# Mutations in a minibinder against *Senna tora* pathogenesis-related protein class 10

The binder covered a stretch of β-strands and a connecting loop on pathogenesis-related protein class 10 from *Senna tora*. This surface combined nonpolar valine and leucine side chains with charged lysine, arginine and glutamate side chains.

Target sequence: MGVLTFEKEYTSSVPRDKLFNFLTKDYYQLLPKVAKPIHSVEHVGGSLHKINHVSDGERDSMLQKVEAIDEKNYRYKWSIEKGSDFPKNVEKKSFDTTLYEGPNGGSVAKITASYFYKGDIPPTQQEIQSGEDKGNALFKDIESYLTQTN

Starting binder sequence: MERSFRERVRRAARLGRSAELREAVESLADAFLRLLEEGDEDAAVDIYLALEEALDRLFREAGLSKEERFELREEVDRAISESQ

Co-folded model of the target and the binder:
Amino acid sequence: MGVLTFEKEYTSSVPRDKLFNFLTKDYYQLLPKVAKPIHSVEHVGGSLHKINHVSDGERDSMLQKVEAIDEKNYRYKWSIEKGSDFPKNVEKKSFDTTLYEGPNGGSVAKITASYFYKGDIPPTQQEIQSGEDKGNALFKDIESYLTQTN
Amino acid sequence: MERSFRERVRRAARLGRSAELREAVESLADAFLRLLEEGDEDAAVDIYLALEEALDRLFREAGLSKEERFELREEVDRAISESQ
């Protein structure tokens, strides 16, 4: 089992506390309202949620798990245990996010993304691009939603 | 009570044409609940994914369309959610 790990960063006008609270407390409850392709979310036990969505006109789903929440340090870890946009040899994606205060009362999200793959050859950037683009779009939807609410 | 979830799984399994798949689905559902009660979420993930695959295979062998299979799997998930 190999691991491809990289870091990415989002800067947002949303204050850190507001963004962290949404991500750790309201996310799964509000997600269908925040992101149009998502039509339902089911809590399937413990820290597990099933996300039902539409991708390219087809019904699809993913299973997400909350791994850890550290409210003191504005850090949370979560994973996608199953998803349709996984590269062929990828079995799991995990995300380790820490939020910092950002410019003008906003926030910065620093994310370490890990792709867990079978075999010796890591997935290429082309193979992961669709999922990364969807993640970027979701972050923008979250930001848009939260800047409309106070 | 987990009655709603077990009953929903049992009802879904009746669509199955294979006794082995029906038994596997019911056994996986019981194992899933037990692992959640024990707090072993890593093992629970493995069993949930196996249950989802077994249900989908059971529905495929029963001749259900992709849309029908998705709807029935969503109903099982909702039963889990409602028993939490």

The 84-residue binder met the target mainly through its third and fourth helices. All structures and effects on binding described here came from computation, and none was measured. In each trial, a script applied mutations to the current lead, initially the starting design, and the variant was compared with that lead.

## Trial 1: Arg78Leu and Ser81Pro

Both mutations lay in binder helix 4, where Arg78 formed a salt bridge with target Glu42 and Ser81 shared a backbone hydrogen bond with target His43. The pair was predicted to destabilize the complex greatly and was discarded. Leu78 only grazed Glu42, Pro81 made no lasting contact, and binder Tyr48 lost its hold on target Lys50. Lost charge pairing and distortion of the helix by proline were both plausible causes.

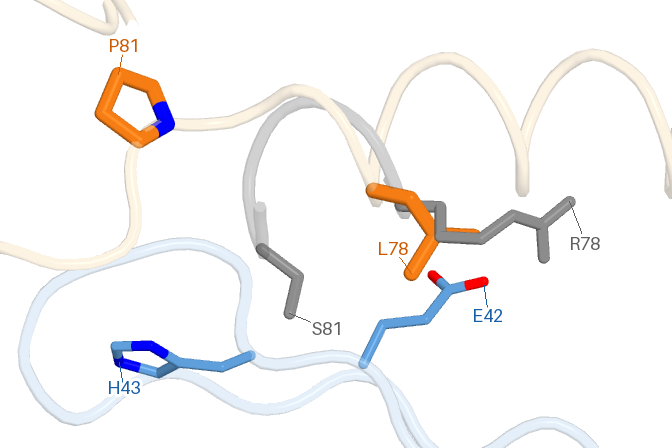
Arg78Leu and Ser81Pro near target Glu42 and His43, with old side chains in gray, new ones in orange and target residues in blue. These views use one predicted model apiece and draw its polar contacts as dashes; the text goes by what most predictions agree on, which may be fewer bonds.

## Trial 2: Leu49Phe

Leu49, in binder helix 3, rested against target Leu63 and Lys82. With phenylalanine there, predicted binding appeared sharply diminished, and leucine was retained. The ring kept both partners and reached target Glu81, but binder Tyr48 and Phe70 parted from target Val44 and Ser61, respectively. The added bulk may have disturbed the surrounding fit.

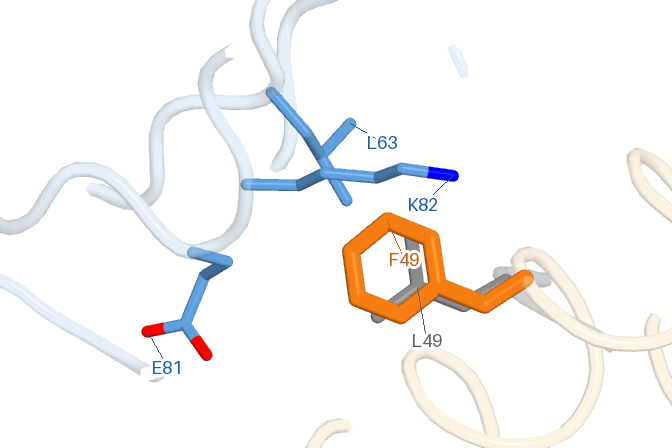
Leu49Phe with target Leu63, Glu81 and Lys82.

## Trial 3: Asp42Gln

Binder Asp42, in helix 3, formed a salt bridge with target Lys65. Asp42Gln was expected to leave the binder binding less tightly and was dropped. The neutral glutamine merely brushed target Lys65, Glu81 and Lys92, suggesting that the negative charge had been useful.

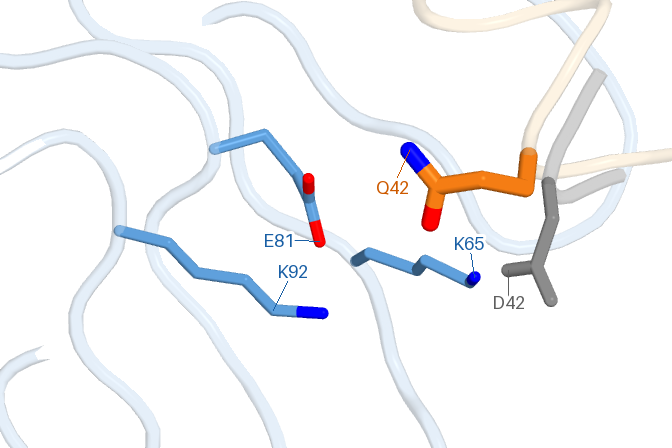
Asp42Gln with target Lys65, Glu81 and Lys92.

## Trial 4: Leu49Val

This mutation shortened the binder side chain that spanned target Leu63 and Lys82. The computed outcome was a less stable complex, so the lead stood. Val49 reached only Lys82, and a new salt bridge from binder Glu53 to that lysine did not compensate. Valine probably filled the site less well than leucine.

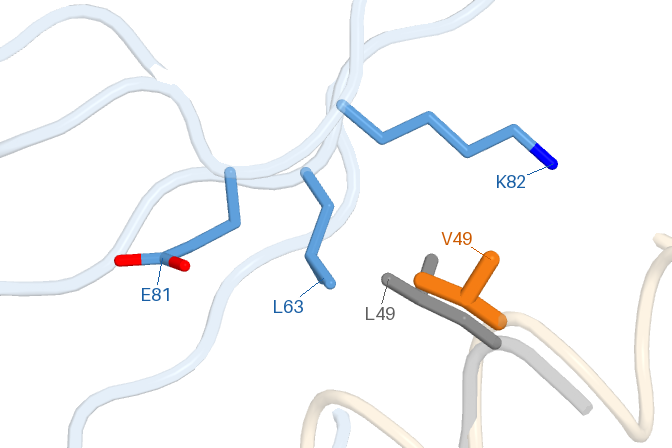
Leu49Val with target Leu63, Glu81 and Lys82.

## Trial 5: Leu49Met

Unbranched methionine replaced binder Leu49 against target Leu63 and Lys82. In its presence, modelled binding appeared diminished, and it was not kept. Both contacts survived, but packing was lost between binder Tyr48 and target Lys50 and between binder Phe70 and target Ser61. Larger, smaller and more flexible replacements had all fared worse, pointing to a preference for leucine's particular shape.

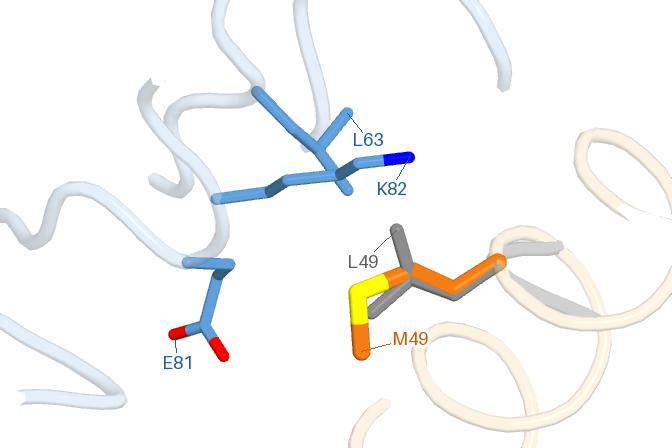
Leu49Met with target Leu63, Glu81 and Lys82.

## Trial 6: Arg78His

Histidine replaced binder Arg78, the salt-bridge partner of target Glu42. The variant was predicted to bind about as tightly, and the lead kept arginine. His78 lay against Glu42 and hydrogen-bonded to it, so a polar contact could apparently stand in for the charge pair.

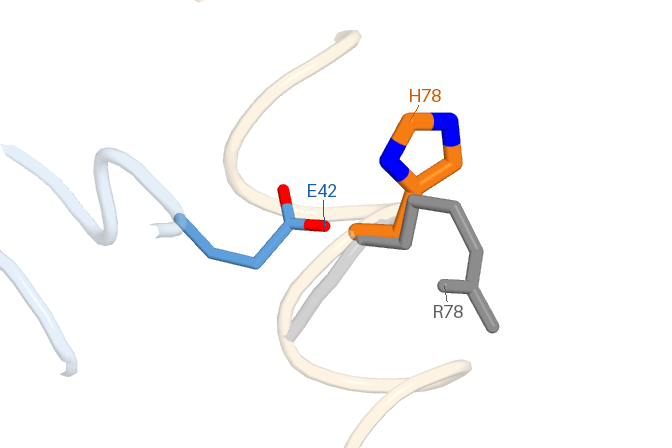
Arg78His with target Glu42.

## Trial 7: Met1Ser and Glu74Ile

Binder Met1 had no regular target partner. Glu74, in binder helix 4, hydrogen-bonded to target Ser40 and Asn52 and formed a salt bridge with target Arg59. Together the mutations were predicted to stabilize the complex, and the variant became the current lead.

Ile74 gave up those polar bonds and lay against target Glu42 and Asn52. Binder Phe70 gained packing with target His39 and Val54, and binder Asp77 with target Lys50, although some packing elsewhere was lost. A nonpolar side chain costs less to remove from water than a carboxylate and may have seated the helix better. Location made Glu74Ile the likelier contributor, but neither mutation was tested alone.

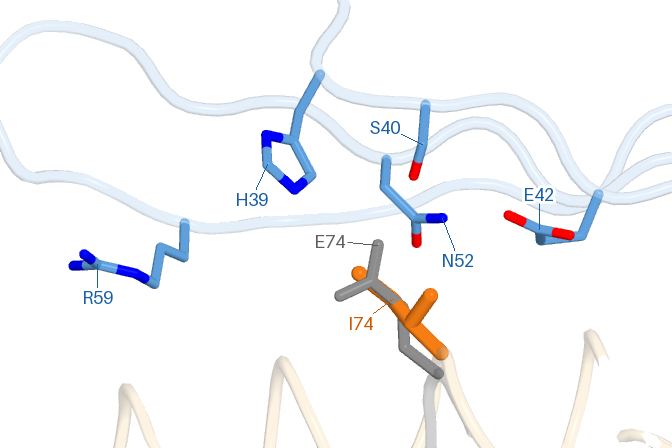
Glu74Ile with target His39, Ser40, Glu42, Asn52 and Arg59.

## Trial 8: Glu41Arg and Arg78Tyr

Glu41, in binder helix 3, touched Gly46 and hydrogen-bonded to Ser47 in the target loop, while binder Arg78 paired with target Glu42. With both mutations, predicted binding appeared greatly diminished, and they were discarded. The binder could not be placed reliably on the target, so no contacts were available to explain the loss or assign it to either mutation.

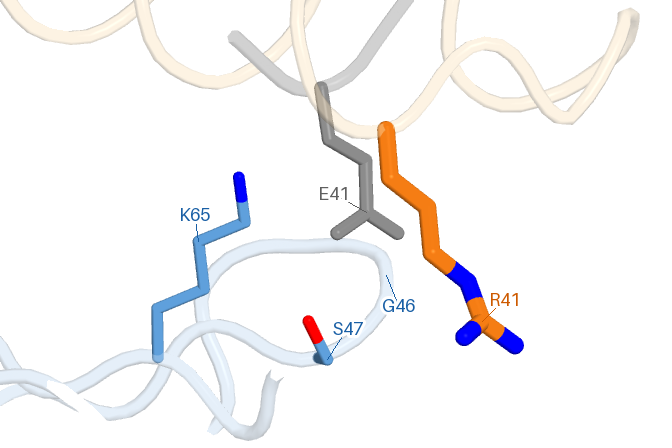
Glu41Arg with target Gly46, Ser47 and Lys65.

## Trial 9: Asp46Lys and Leu64Met

Neither Asp46, in binder helix 3, nor Leu64, in the following loop, consistently touched the target. The mutations were expected to leave binding about as tight and were not carried forward. The new residues also stayed out of contact, which probably explained why even a charge reversal was tolerated.

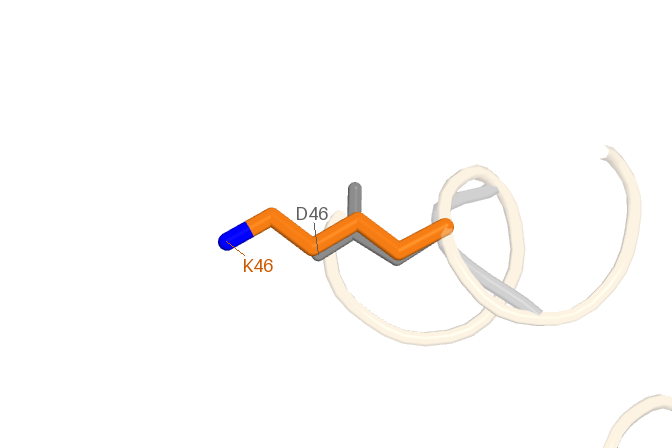
Asp46Lys, with no target residue near enough to be drawn.

## Trial 10: Arg3Glu and Val45Ala

Arg3, in binder helix 1, lay outside the interface, whereas Val45, in helix 3, sat against target Leu48 and Glu81. The computed stability of the complex was essentially unchanged, and the lead stood. Glu3 found no partner, and Ala45 kept only Leu48. Binder Leu49 regained contact with target Leu63, perhaps offsetting the smaller side chain.

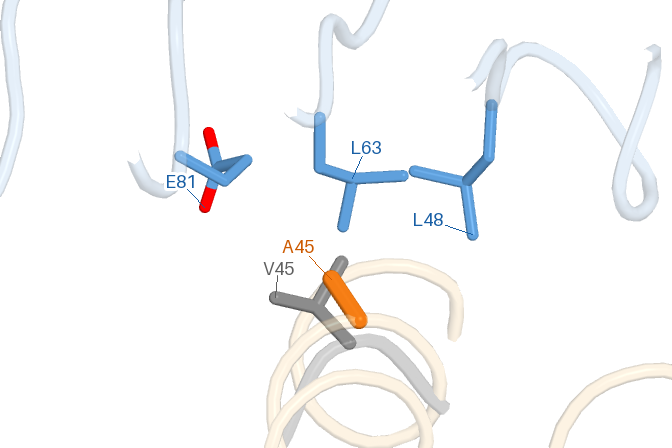
Val45Ala with target Leu48, Leu63 and Glu81.

## Trial 11: Ala31Glu and Ser81Ala

Ala31, in binder helix 2, had no lasting target contact, and binder Ser81 hydrogen-bonded to the backbone of target His43. In the presence of both mutations, modelled binding appeared unaffected, and neither was adopted. Glu31 stayed clear of the target and Ala81 only skimmed His43, suggesting that the serine hydroxyl contributed little.

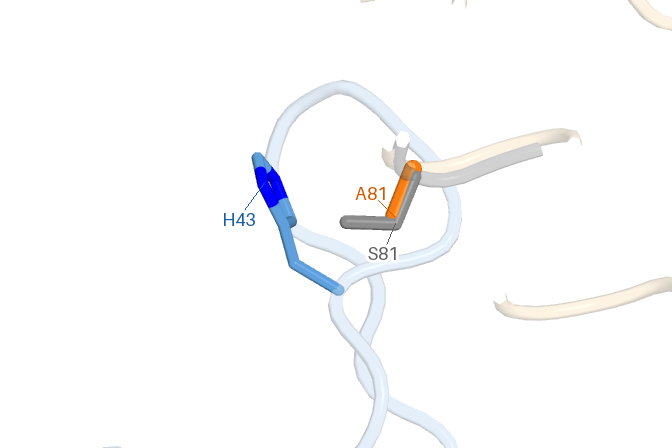
Ser81Ala with target His43.

## Trial 12: Glu52Tyr

In the current lead, Glu52 of helix 3 formed a salt bridge with target Lys50. Glu52Tyr was predicted to leave the binder binding less tightly and was dropped. The ring lay against target Lys50 and Lys82, while binder Tyr48 lost its packing against Lys50. Aromatic contact seemed a poor substitute for a negative charge beside these lysines.

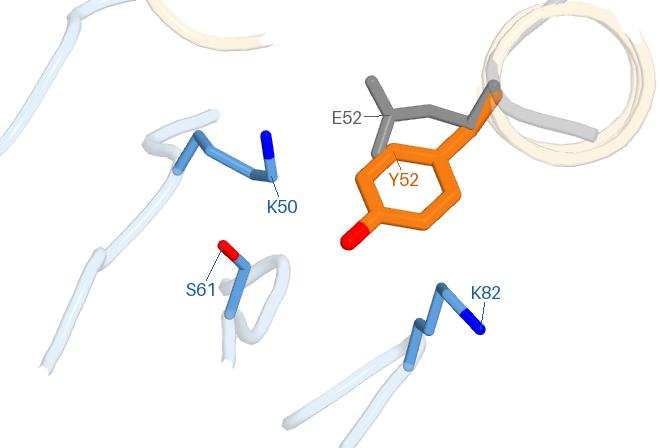
Glu52Tyr with target Lys50, Ser61 and Lys82.

## Trial 13: Leu35Ala

Leu35, in binder helix 2, made no persistent contact with the target. Shortening it left the predicted stability of the complex about the same, and leucine was kept. Ala35 was likewise outside the interface. Binder Leu49 gained contact with target Leu63 and binder Ser81 lost its hydrogen bond to target His43, with no evident net effect.

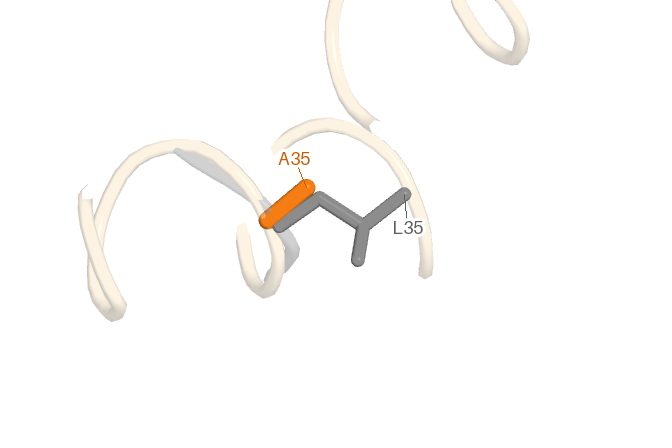
Leu35Ala, with no target residue close enough to show.

## Trial 14: Ile80Leu

Ile80, in binder helix 4, rested on target Val44. With leucine in its place, predicted binding appeared enhanced, and the variant became the current lead.

Leu80 still touched Val44, but the contacts around it changed. Binder Ser81 now bonded to target His43 backbone to backbone, binder Gln84 met the same histidine, and binder Leu49 reached target Leu63. Binder Phe70 and Ile74 parted from target His39 and Glu42, respectively. Leucine branches farther from the backbone and suits helices better than isoleucine, which may have helped the end of helix 4 settle against the target strand.

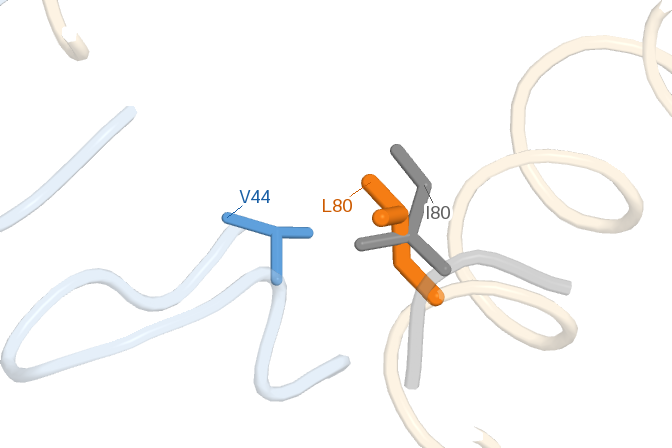
Ile80Leu with target Val44.

## Trial 15: Val45Ala and Ser81Ala

Binder Val45 touched target Leu48 and Glu81, and binder Ser81 shared a backbone hydrogen bond with target His43. The double alanine variant was expected to bind about as tightly and was not adopted. Ala45 retained Leu48, while Ala81 only brushed target Glu42 and His43. The salt bridge between binder Glu52 and target Lys82 also lapsed. As in the earlier trials, neither replaced side chain seemed essential.

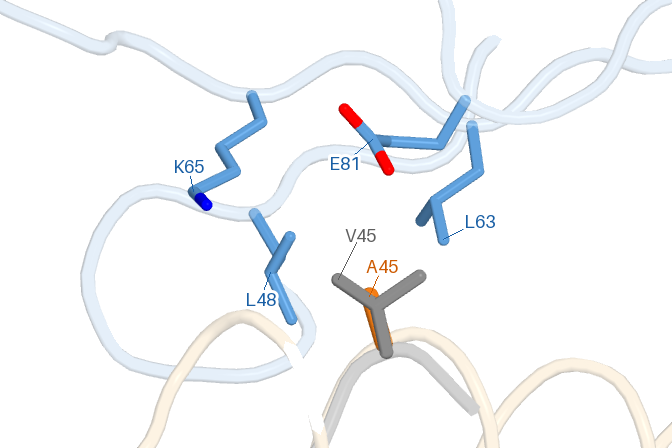
Val45Ala with target Leu48, Leu63, Lys65 and Glu81.

## Trial 16: Glu41Asp and Leu80Ile

Binder Glu41 engaged target Gly46 and Ser47, and binder Leu80 covered target Val44. The computed outcome of the pair was a destabilized complex, so the lead stood. Asp41 kept the hydrogen bonds to Ser47 but lost Gly46, and binder Asp42 came near the like-charged target Glu67. Ile80 still touched Val44, but binder Phe32 no longer did, and the backbone bond from binder Ser81 to target His43 disappeared. Undoing Ile80Leu could have explained the decline, leaving the effect of Glu41Asp unresolved.

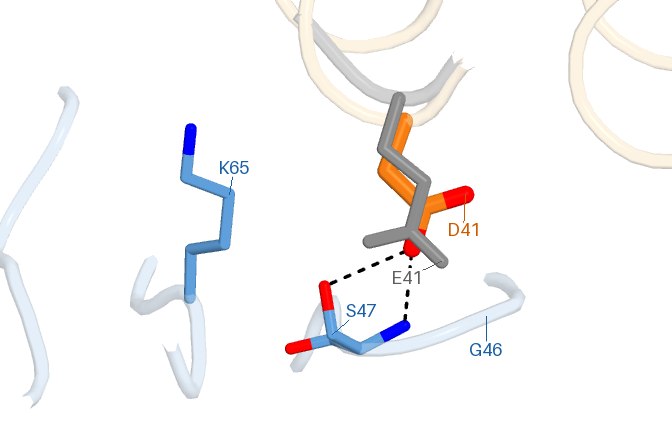
Glu41Asp with target Gly46, Ser47 and Lys65.

## Trial 17: Leu35Ala

Binder Leu35, still without a target partner, was shortened again, now in the lead carrying Leu80. Modelled binding appeared unaffected, and the mutation was not kept. No contacts changed, consistent with a position that played little part in recognition.

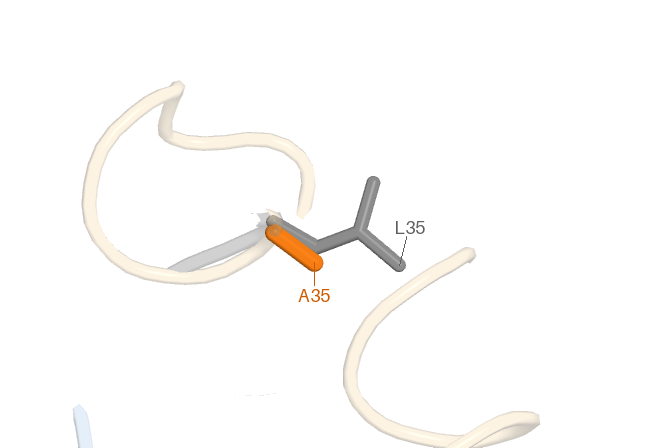
Leu35Ala, with no target residue within drawing range.

## Trial 18: Glu52Leu and Gln84Gly

Binder Glu52 formed salt bridges with target Lys50 and Lys82, and the binder's terminal Gln84 lay against target His43 and Gly45. The mutations were predicted to leave the binder binding far less tightly and were discarded. Leu52 touched Lys50 without pairing its charge, and Gly84 made no lasting contact. Binder Phe32 also left target Val44 and Leu48, and binder Tyr48 lost its hydrogen bond to Lys50. Removal of the acid plausibly contributed, as with Glu52Tyr, but its share could not be separated from that of Gln84Gly.

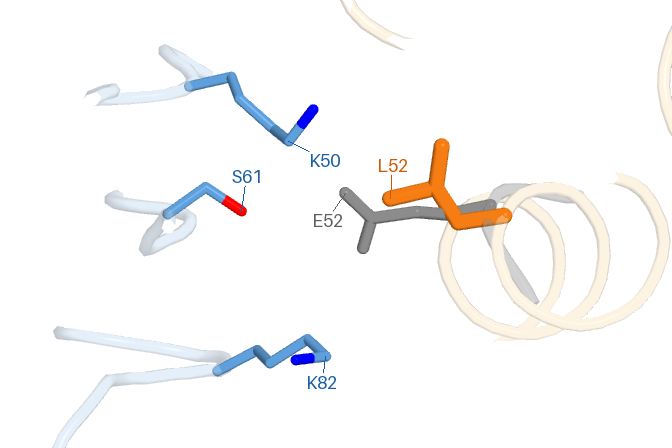
Glu52Leu with target Lys50, Ser61 and Lys82.

## The design carrying Met1Ser, Glu74Ile and Ile80Leu

The best design overall arose in trial 14. Its interface was modelled with confidence, and its predicted binding was far better than that of the starting design.

Final binder sequence: SERSFRERVRRAARLGRSAELREAVESLADAFLRLLEEGDEDAAVDIYLALEEALDRLFREAGLSKEERFELRIEVDRALSESQ

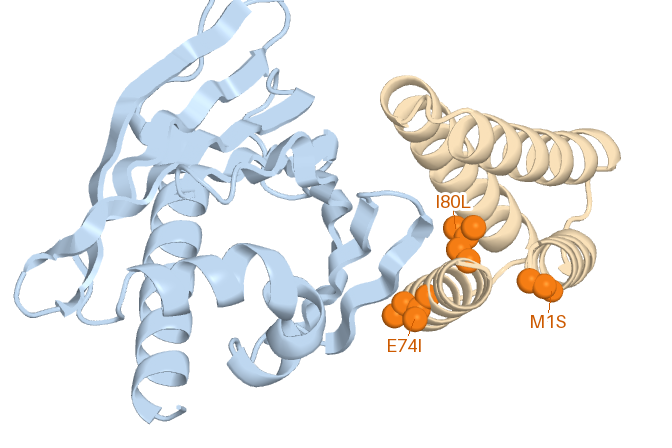
The whole final complex, with the target in pale blue, the binder in pale orange and the side chains changed by Met1Ser, Glu74Ile and Ile80Leu as orange spheres.

## What this target wanted from a binder

The predictions favored closely fitted nonpolar cover for target Val44, Leu48 and Leu63, supplied by binder Phe32, Val45, Tyr48, Leu49 and Leu80. Shape mattered: leucine was preferred to isoleucine at position 80 and to every alternative tried at 49. Binder Phe70 and Ile74 covered target Asn52, although the support for isoleucine came from a double mutation.

Around this patch, the predictions favored acids facing lysines, with binder Asp42 opposite target Lys65 and binder Glu52 opposite target Lys50 and Lys82. Binder Glu67 and Asp77 paired with target Arg59 and Lys50, respectively, but were never varied. Binder Glu41 held the target loop, and either arginine or histidine at binder position 78 suited target Glu42. Binder positions 45 and 81 tolerated alanine.

The changes to avoid, by these predictions, were removing the charge at binder position 42 or 52 and replacing Leu49, especially with phenylalanine. Leucine or tyrosine at 78, proline at 81, arginine at 41 and glycine at 84 also warranted caution, although each was seen only in a double mutation with a large predicted loss of binding.